Changing a nanobody against an archaeal nucleotidyltransferase domain protein

The target is an archaeal nucleotidyltransferase domain-containing protein, or possibly one domain of it: MFRGLWDEAVSAFSFRLRQELGNLLLCVVASPREDAQVKGANVLVVLAEDRFELRARVLEVARSVGREVKSITITPFITTAEDEYVIRVFQESWKRGTDA

The starting nanobody, numbered sequentially like the target, is: DVQLVESGGGLVQAGGSLRLSCAASGFTFSDYAMYWGRQAPGKGREWVSGITGRGSVKAYASSVKGRFTISRDNAKNTLYLQMNNLKPEDTALYYCVKGGYYSGGIYRYDYGTDYWGQGTQVTVSS

Here is the predicted structure of the unmutated complex.
């Protein structure tokens, strides 16, 4: 339901990550709004591997996109597919926040 | 139902140009990021270029950057790919792809489950 600069920023973030990480990027899940945070994050990034270099790259892309889509801050939570409980917490929290 | 219908492919000599179009229906076009993918004979699918819903951000694979330009006309529900200075290695079936999946109030970007069109063939002769 929330459209505009936030959707543009999340889309741009997802494109850049896919371009740079390829198959190491499994999924990006975005909050319905920039300010609807879970665990201090408004975007969930699920990677195939938990490596420091990949985490650093995700954060750099988030910063770069935030500059490009002005007045938007992307704060990612970065995890892997094994972290099923945390992934569900994000999905359920943002689902309820959107529908409520 | 989502429909993506690609057109504008054909046979062209190396160095030539083509403009691909994708007519979209069955969803609010301006709400979604879109991309072009391609598949060369005997190879896997390759991401080519993407554009955000409002068109403010565009991205390109390194192999096409500077030669291809993605654009969209949200009033006409149409996605475009202008391909200039075509090379034989650009020969492929080109697909229009709807980005993101909206479920339960959440956008997801999972390229394995994105909706792909039927494709339009581009053949670049030397």
């Amino acid at each position: 339901m929330f459209r505009g600069l936030w959707d543009e920023a999340v889309s741009a973030f997802s494109f850049r990550l896919r371009q740079e990480l390829g198959n190491l990027l499994l999924c990006v899940v975005a909050s319905p709004r920039e300010d609807a945070q879970v665990k201090g994050a408004n975007v969930l990034v699920v990677l195939a591997e938990d490596r420091f270099e990949l985490r650093a790259r995700v954060l750099e892309v988030a910063r770069s996109v935030g500059r490009e889509v002005k007045s938007i801050t992307i704060t990612p939570f970065i995890t892997t597919a094994e972290d099923e409980y945390v992934i569900r917490v994000f999905q359920e929290s943002w689902k309820r926040g959107t529908d409520a | 139902d989502v429909q993506l219908v690609e057109s504008g492919g054909g046979l062209v000599q190396a160095g030539g140009s083509l403009r691909l179009s994708c007519a979209a229906s069955g969803f609010t076009f301006s709400d979604y990021a879109m991309y072009w993918g391609r598949q060369a004979p005997g190879k896997g699918r390759e991401w080519v270029s993407g554009i955000t819903g409002r068109g403010s951000v565009k991205a390109y694979a390194s192999s096409v950057k500077g030669r291809f330009t993605i654009s969209r006309d949200n009033a006409k529900n149409t996605l475009y790919l202008q391909m200039n200075n075509l090379k034989p290695e650009d020969t492929a079936l080109y697909y229009c792809v709807k980005g993101g999946y909206y479920s339960g109030g959440i956008y997801r970007y999972d390229y394995g489950t994105d909706y792909w069109g039927q494709g339009t063939q581009v053949t670049v002769s030397s």

Every structure and effect here is computed, with no laboratory measurement behind it.

Round 1 applies G104E+Y109F to the binder's CDR3, and the pair is predicted to raise affinity. Tyr109 lay against target Val10 and Ser14 and hydrogen-bonded to target Ser11. Phe109 gives up that bond, keeps its backbone pairing with target Val28, and touches Val10, Ser11, Ser14 and Phe15, a patch that may suit a plain ring. Glu104 rests against target Lys95, which glycine only grazed. Either change could be responsible, and both enter the incumbent, the best design so far.

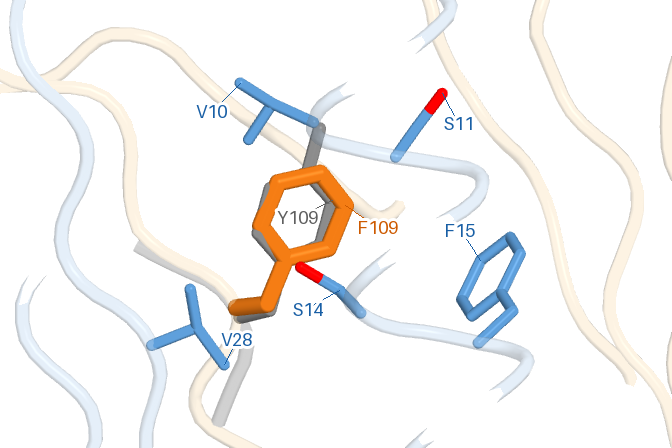
Y109F beside target Val10, Ser11, Ser14, Phe15 and Val28, with the old side chain gray, the new one orange and target residues blue. Dashes in these pictures mark polar contacts in a single prediction; the text goes by what most predictions agree on, which may be fewer bonds.

Round 2 compares G99S+E104F with the incumbent, and the computed outcome is strongly negative for binding. Binder position 99 makes no lasting contact either way. Position 104 leaves target Lys95 for Val10 as the binder shifts, while its Phe109 loses Val10 and its Ile106 loses target Val29. The two rings may be competing for one patch. The incumbent stays.

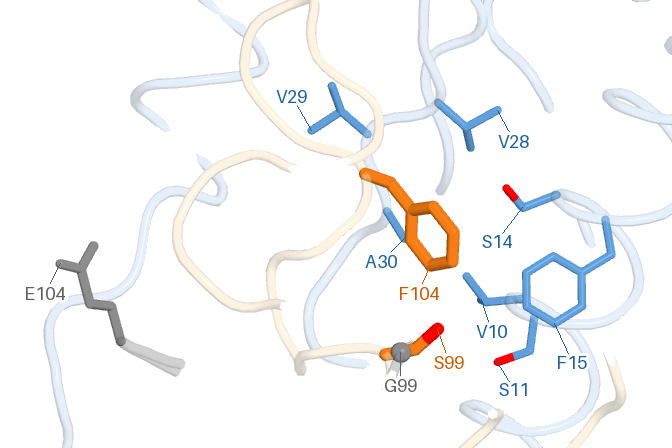
E104F+G99S near target Val10, Ser11, Ser14 and Val28, with the old binder laid onto the new pose.

In round 3, the A33S+V57N variant is likely to bind far less avidly than the incumbent. Ala33 in CDR1 touched target Phe15, and Val57 in CDR2 touched target Ala12 and Arg16. Both replacements are more polar, but the variant cannot be placed reliably, so the cause remains open. It is dropped.

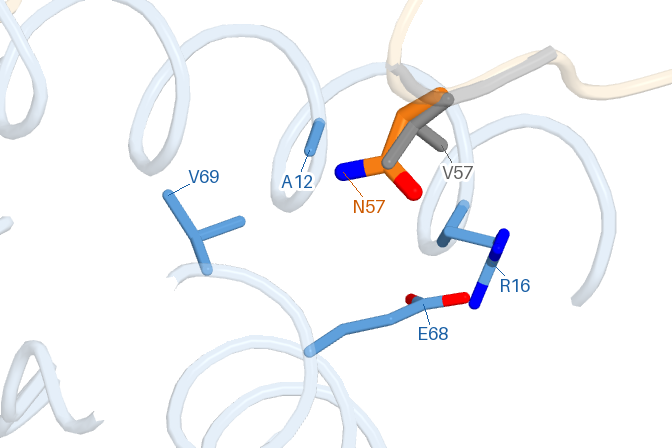
V57N near target Ala12 and Arg16, with the variant laid onto the earlier design's pose.

In round 4, the binder acquires G50S+S56G+G105S, and the complex is expected to be much less stable. Binder Gly50 only brushed target Phe15, and Gly105 had no steady partner. Ser56 in CDR2 hydrogen-bonded to target Glu8 through both backbone and side chain. Losing its hydroxyl is a plausible cost, though no dependable pose emerges to confirm it. The incumbent stands.

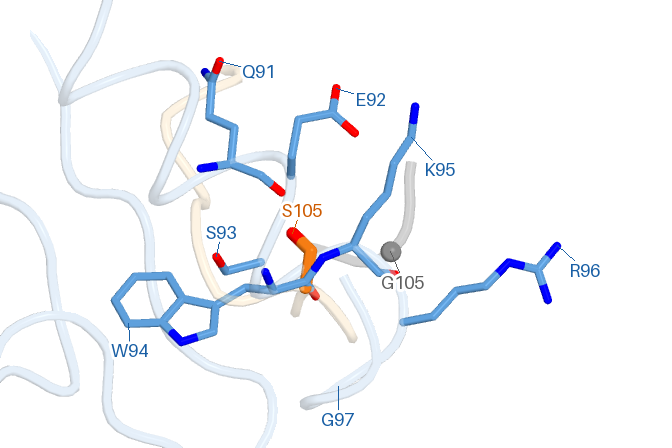
G105S near target residues Gln91 to Gly97, with the variant laid onto the earlier design's pose.

Round 5 introduces Y35F+S56D+A59S, which sharply decreases predicted affinity. Binder Tyr35 and Ala59 both met target Phe15, and Ala59 also reached target Gln19. Aspartate at 56 would put a negative charge beside target Glu8, where serine offered hydrogen bonds. Repulsion is only a guess, since the variant's placement is uncertain. None of these changes is kept.

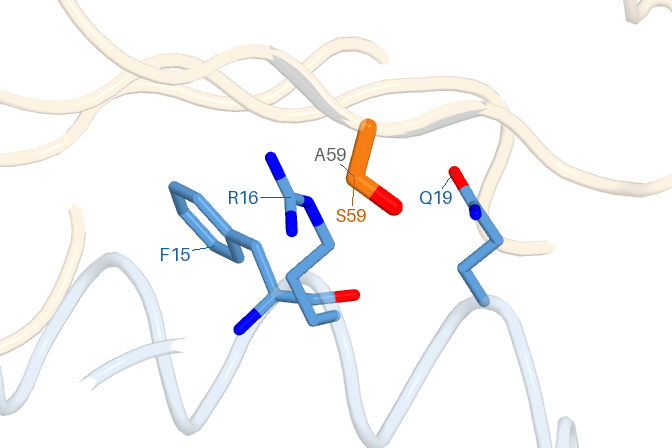
A59S near target Phe15, Arg16 and Gln19, with the variant laid onto the earlier design's pose.

Round 6 tries V57T+Y101R+E104F, and the model estimates a large boost in binding. The pose shifts and CDR3 rearranges. Arg101 forms a salt bridge with target Asp7, despite the like charge of nearby target Arg3, whereas tyrosine had no steady contact. Phe104 leaves glutamate's place at target Lys95 to cover Val10, Ser11 and Ser14 and pair with the Val28 backbone. This was the site of binder Phe109, which now lies on target Leu26, Cys27 and Ala81.

Binder Tyr102 gains a backbone pairing with target Ala30 and contact with Pro32, while Thr57 keeps target Ala12 but releases Arg16. E104F also featured in round 2, so its value seems to depend on its companions. All three changes join the incumbent.

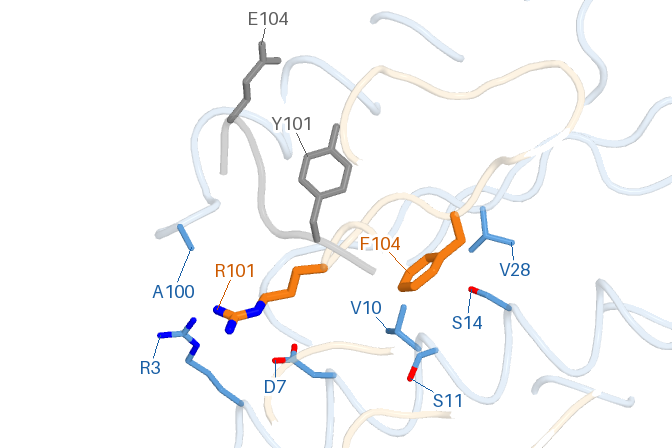
E104F+Y101R with target Arg3, Asp7, Val10, Ser11, Ser14 and Val28, the old binder laid onto the new pose.

Round 7 makes I106V+F109V, which is predicted to lower affinity. Binder position 106 only skims target Arg18 and Leu26 with either side chain. Val109 loses the ring's contacts with target Leu26, Cys27 and Ala81, probably because it is too short, and binder Phe104 loses its packing against target Val28. Binder Tyr107 picks up Leu26, apparently without making up the difference. The incumbent remains.

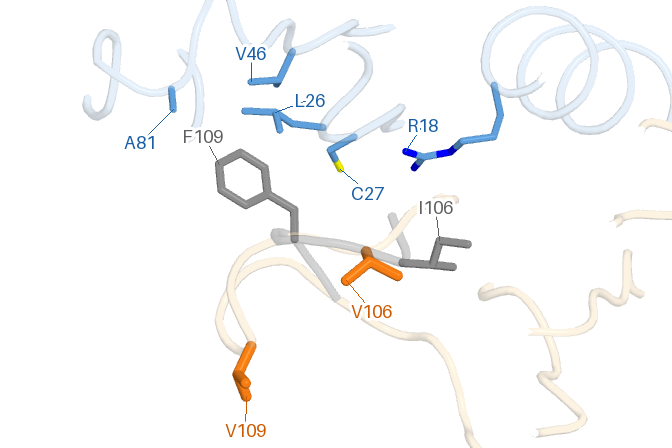
I106V+F109V near target Arg18, Leu26, Cys27 and Ala81.

Round 8 sets G99S+Y107W against the incumbent, with a computed outcome that is positive for binding. Binder Ser99 makes only glancing contact with target Phe15, and neither tyrosine nor tryptophan at 107 holds the target steadily. The contacts do not explain the gain, though an effect on the shape of CDR3 is possible. Both changes are carried forward.

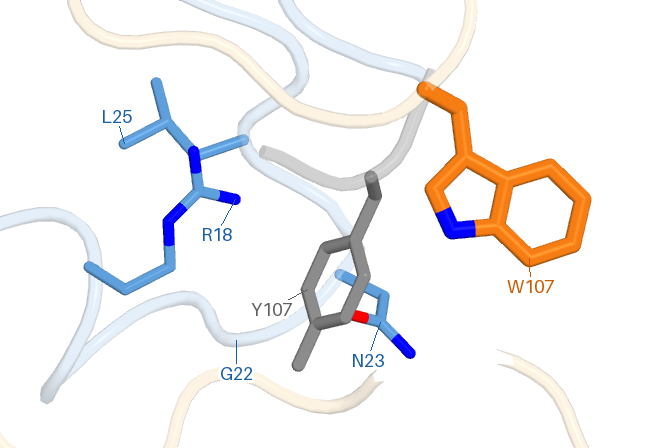
Y107W near target Arg18, Gly22, Asn23 and Leu25.

In round 9, the R54H+S103F variant is likely to bind about as well as the incumbent. His54 in CDR2 keeps arginine's packing and backbone hydrogen bond with target Glu8, suggesting that a full positive charge is unnecessary here. Binder Ser103 grazed target Val28, whereas Phe103 settles against Cys27 and Val29, with no net benefit for the pair. Neither is adopted.

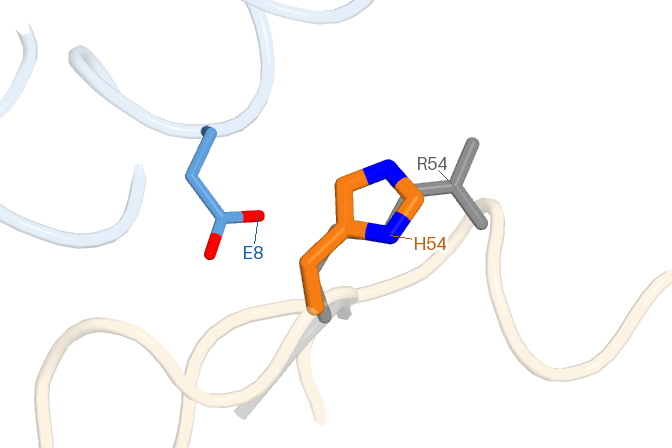
R54H beside target Glu8.

In round 10, the binder takes on S103E+F109Y, and the complex is expected to be about as stable as before. Binder Glu103, like serine, stays at the fringe, just reaching target Val28 and Val29. Tyr109 retains target Leu26 but loses Cys27 and Ala81, so a ring reaching Leu26 may be enough. The incumbent is unchanged.

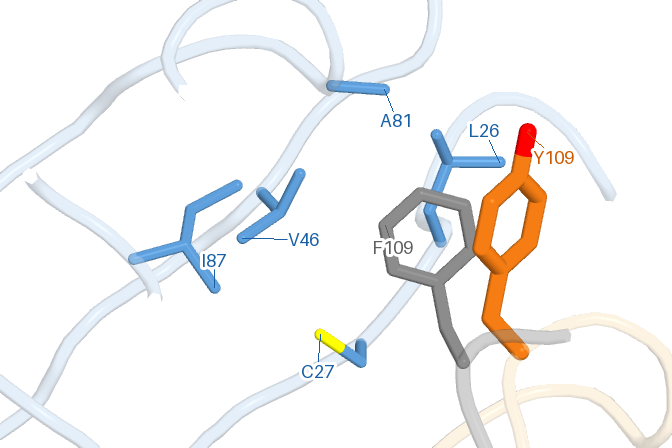
F109Y near target Leu26, Cys27 and Ala81.

Round 11 restores two starting residues with T57V+F104G, greatly decreasing predicted affinity. Binder Val57 regains target Arg16 alongside Ala12, but Gly104 loses all of the ring's contacts with target Val10, Ser11, Ser14 and Val28. The pose moves, and binder Arg101 and Tyr102 each lose a contact with target Asp7. Phe104 appears to anchor its neighbors in this arrangement, and the incumbent keeps it.

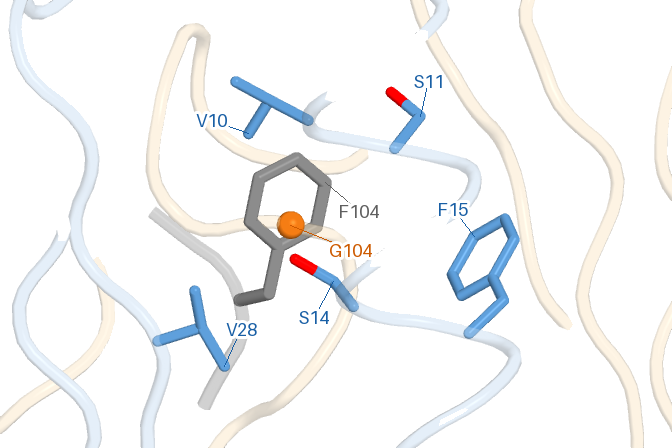
F104G beside target Val10, Ser11, Ser14, Phe15 and Val28.

Round 12 tests G53N+T57L+S99D, which the model estimates to diminish binding greatly. In the binder, Asn53 trades glycine's backbone bond to target Glu8 for bonds to Ser11. Leu57 extends beyond target Ala12 to Phe15 and Arg16, and Asp99 forms a salt bridge with target Arg18. Yet the binder shifts, its Ala33 and Trp47 lose Phe15, and its Thr52 loses a hydrogen bond to Glu8. The new contacts seem to displace more useful ones, and the variant is set aside.

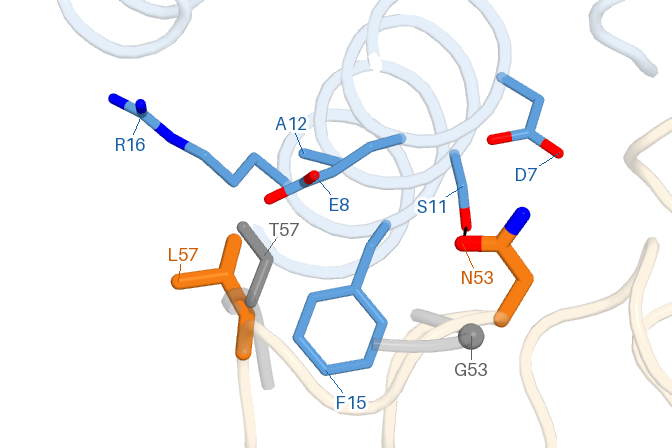
T57L+G53N along target Glu8, Ser11, Ala12, Phe15 and Arg16.

Round 13 brings K58P+Y102A, which is predicted to lower affinity sharply. Binder Tyr102 hydrogen-bonded to target Asp7 and lay against Asp7, Ala30 and Pro32. Alanine keeps only the Ala30 backbone pairing and adds contact with target Thr98. Pro58, like lysine, scarcely reaches target Gln19, but it may strain CDR2, where Ser56 loses its packing against target Glu8. Both changes are discarded.

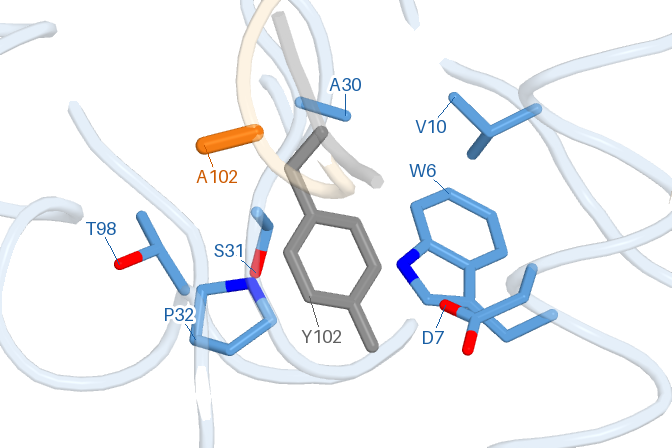
Y102A near target Asp7, Ala30, Pro32 and Thr98.

Round 14 weighs Y102T+F109H against the incumbent, and the computed outcome is negative for binding. Binder Thr102 behaves like alanine, keeping the backbone pairing with target Ala30 and touching Thr98. Its hydroxyl does not replace tyrosine's bond to target Asp7, presumably for lack of reach. Binder His109, smaller and more polar than phenylalanine, lets go of target Leu26, Cys27 and Ala81. The incumbent holds.

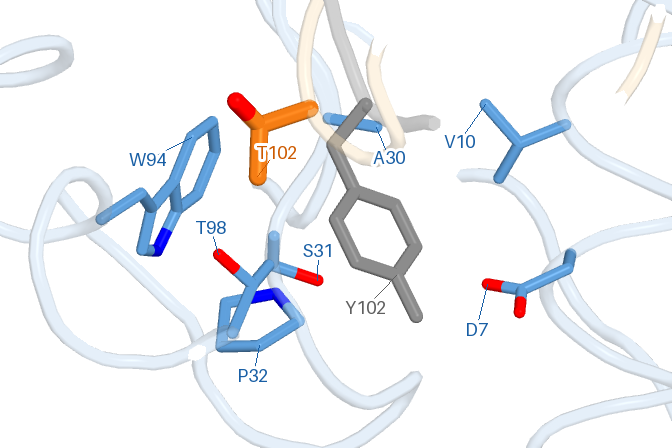
Y102T near target Asp7, Ala30, Pro32 and Thr98.

In round 15, the Y32S+T52Q+S56G variant is likely to bind far less avidly than the incumbent. Position 32 in CDR1 has no steady partner either way. Binder Thr52 and Ser56 both hydrogen-bonded to target Glu8, but Gln52 moves to target Phe15 and Gly56 loses contact. The pose slides, taking binder Ala33, Tyr35 and Trp47 off Phe15. The short hydroxyl side chains probably hold CDR2 in register, and they stay.

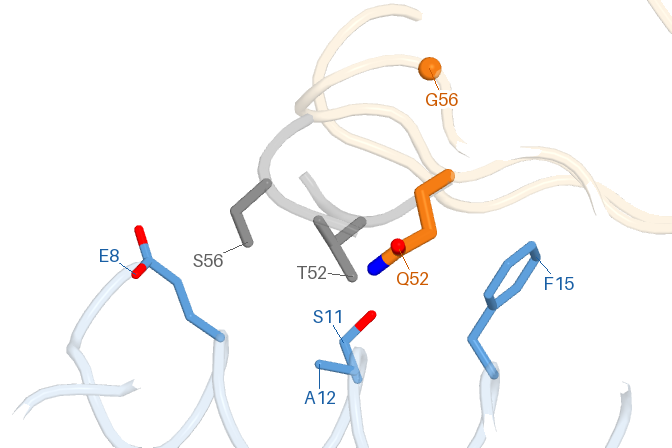
T52Q+S56G near target Glu8, Ser11, Ala12 and Phe15.

In round 16, the binder acquires T57S+R101W+G105S, and the complex is expected to be much less stable. Binder Ser57 still touches target Ala12, and position 105 remains marginal near target Leu26 and Cys27. Uncharged Trp101 cannot keep the salt bridge to target Asp7 and only grazes Ala30, while binder Tyr102 loses its packing on Asp7. The weakened hold on Asp7 is the likeliest cause. The incumbent is retained.

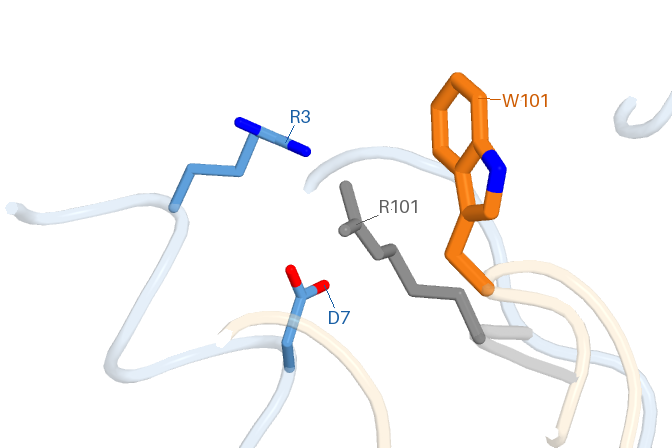
R101W beside target Arg3 and Asp7.

Round 17 applies Y35I+F104N, which markedly decreases predicted affinity. Binder Ile35 still meets target Phe15, but polar Asn104 abandons the target's Val10 patch and Val28 backbone, ending up loosely near Trp94, Lys95 and Asp99. The pose shifts, and binder Tyr102 loses target Ala30. As in round 11, removing the ring seems to unsettle CDR3, and the variant is not kept.

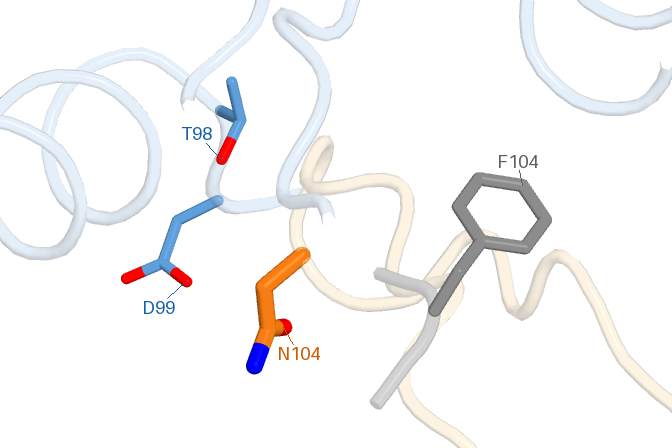
F104N near target Thr98 and Asp99, with the old binder laid onto the new pose.

The best design overall is the incumbent from round 8, carrying V57T+G99S+Y101R+G104F+Y107W+Y109F. Its interface is modelled with confidence, and it is predicted to bind far better than the start: DVQLVESGGGLVQAGGSLRLSCAASGFTFSDYAMYWGRQAPGKGREWVSGITGRGSTKAYASSVKGRFTISRDNAKNTLYLQMNNLKPEDTALYYCVKSGRYSFGIWRFDYGTDYWGQGTQVTVSS

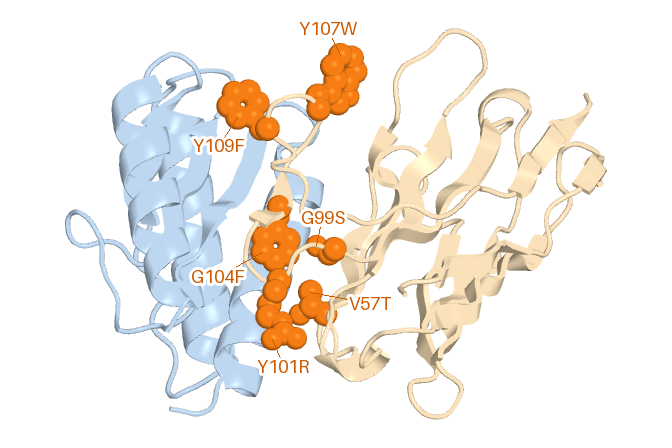
The final complex, with the target pale blue, the binder pale orange and side chains that differ from the start as orange spheres.

The predictions favor a binder that holds both the target's helical face and the adjoining strand. In CDR2, they favor short hydroxyl side chains at 52 and 56 for target Glu8, backbone bonds to it from Gly53 and position 54, and a compact residue such as Thr57 against target Ala12. Binder Ala33, Tyr35, Trp47 and Ala59 surround target Phe15.

In CDR3, they favor a positive Arg101 for target Asp7 and a long, hydrogen-bonding Tyr102 spanning target Asp7, Ala30 and Pro32. Phe104 supplies a nonpolar ring over target Val10, Ser11 and Ser14, while the backbones of 102 and 104 pair with target Ala30 and Val28. Position 109 suits phenylalanine or tyrosine against target Leu26, and positions 54 and 103 look tolerant.

Because the changes came in groups, these preferences are inferences. The predictions argue against removing the hydroxyls around target Glu8, placing an acid beside it, losing the charge at binder position 101, shrinking the rings at 102, 104 or 109, and adding bulk to CDR2 that moves the binder off target Glu8 and Phe15.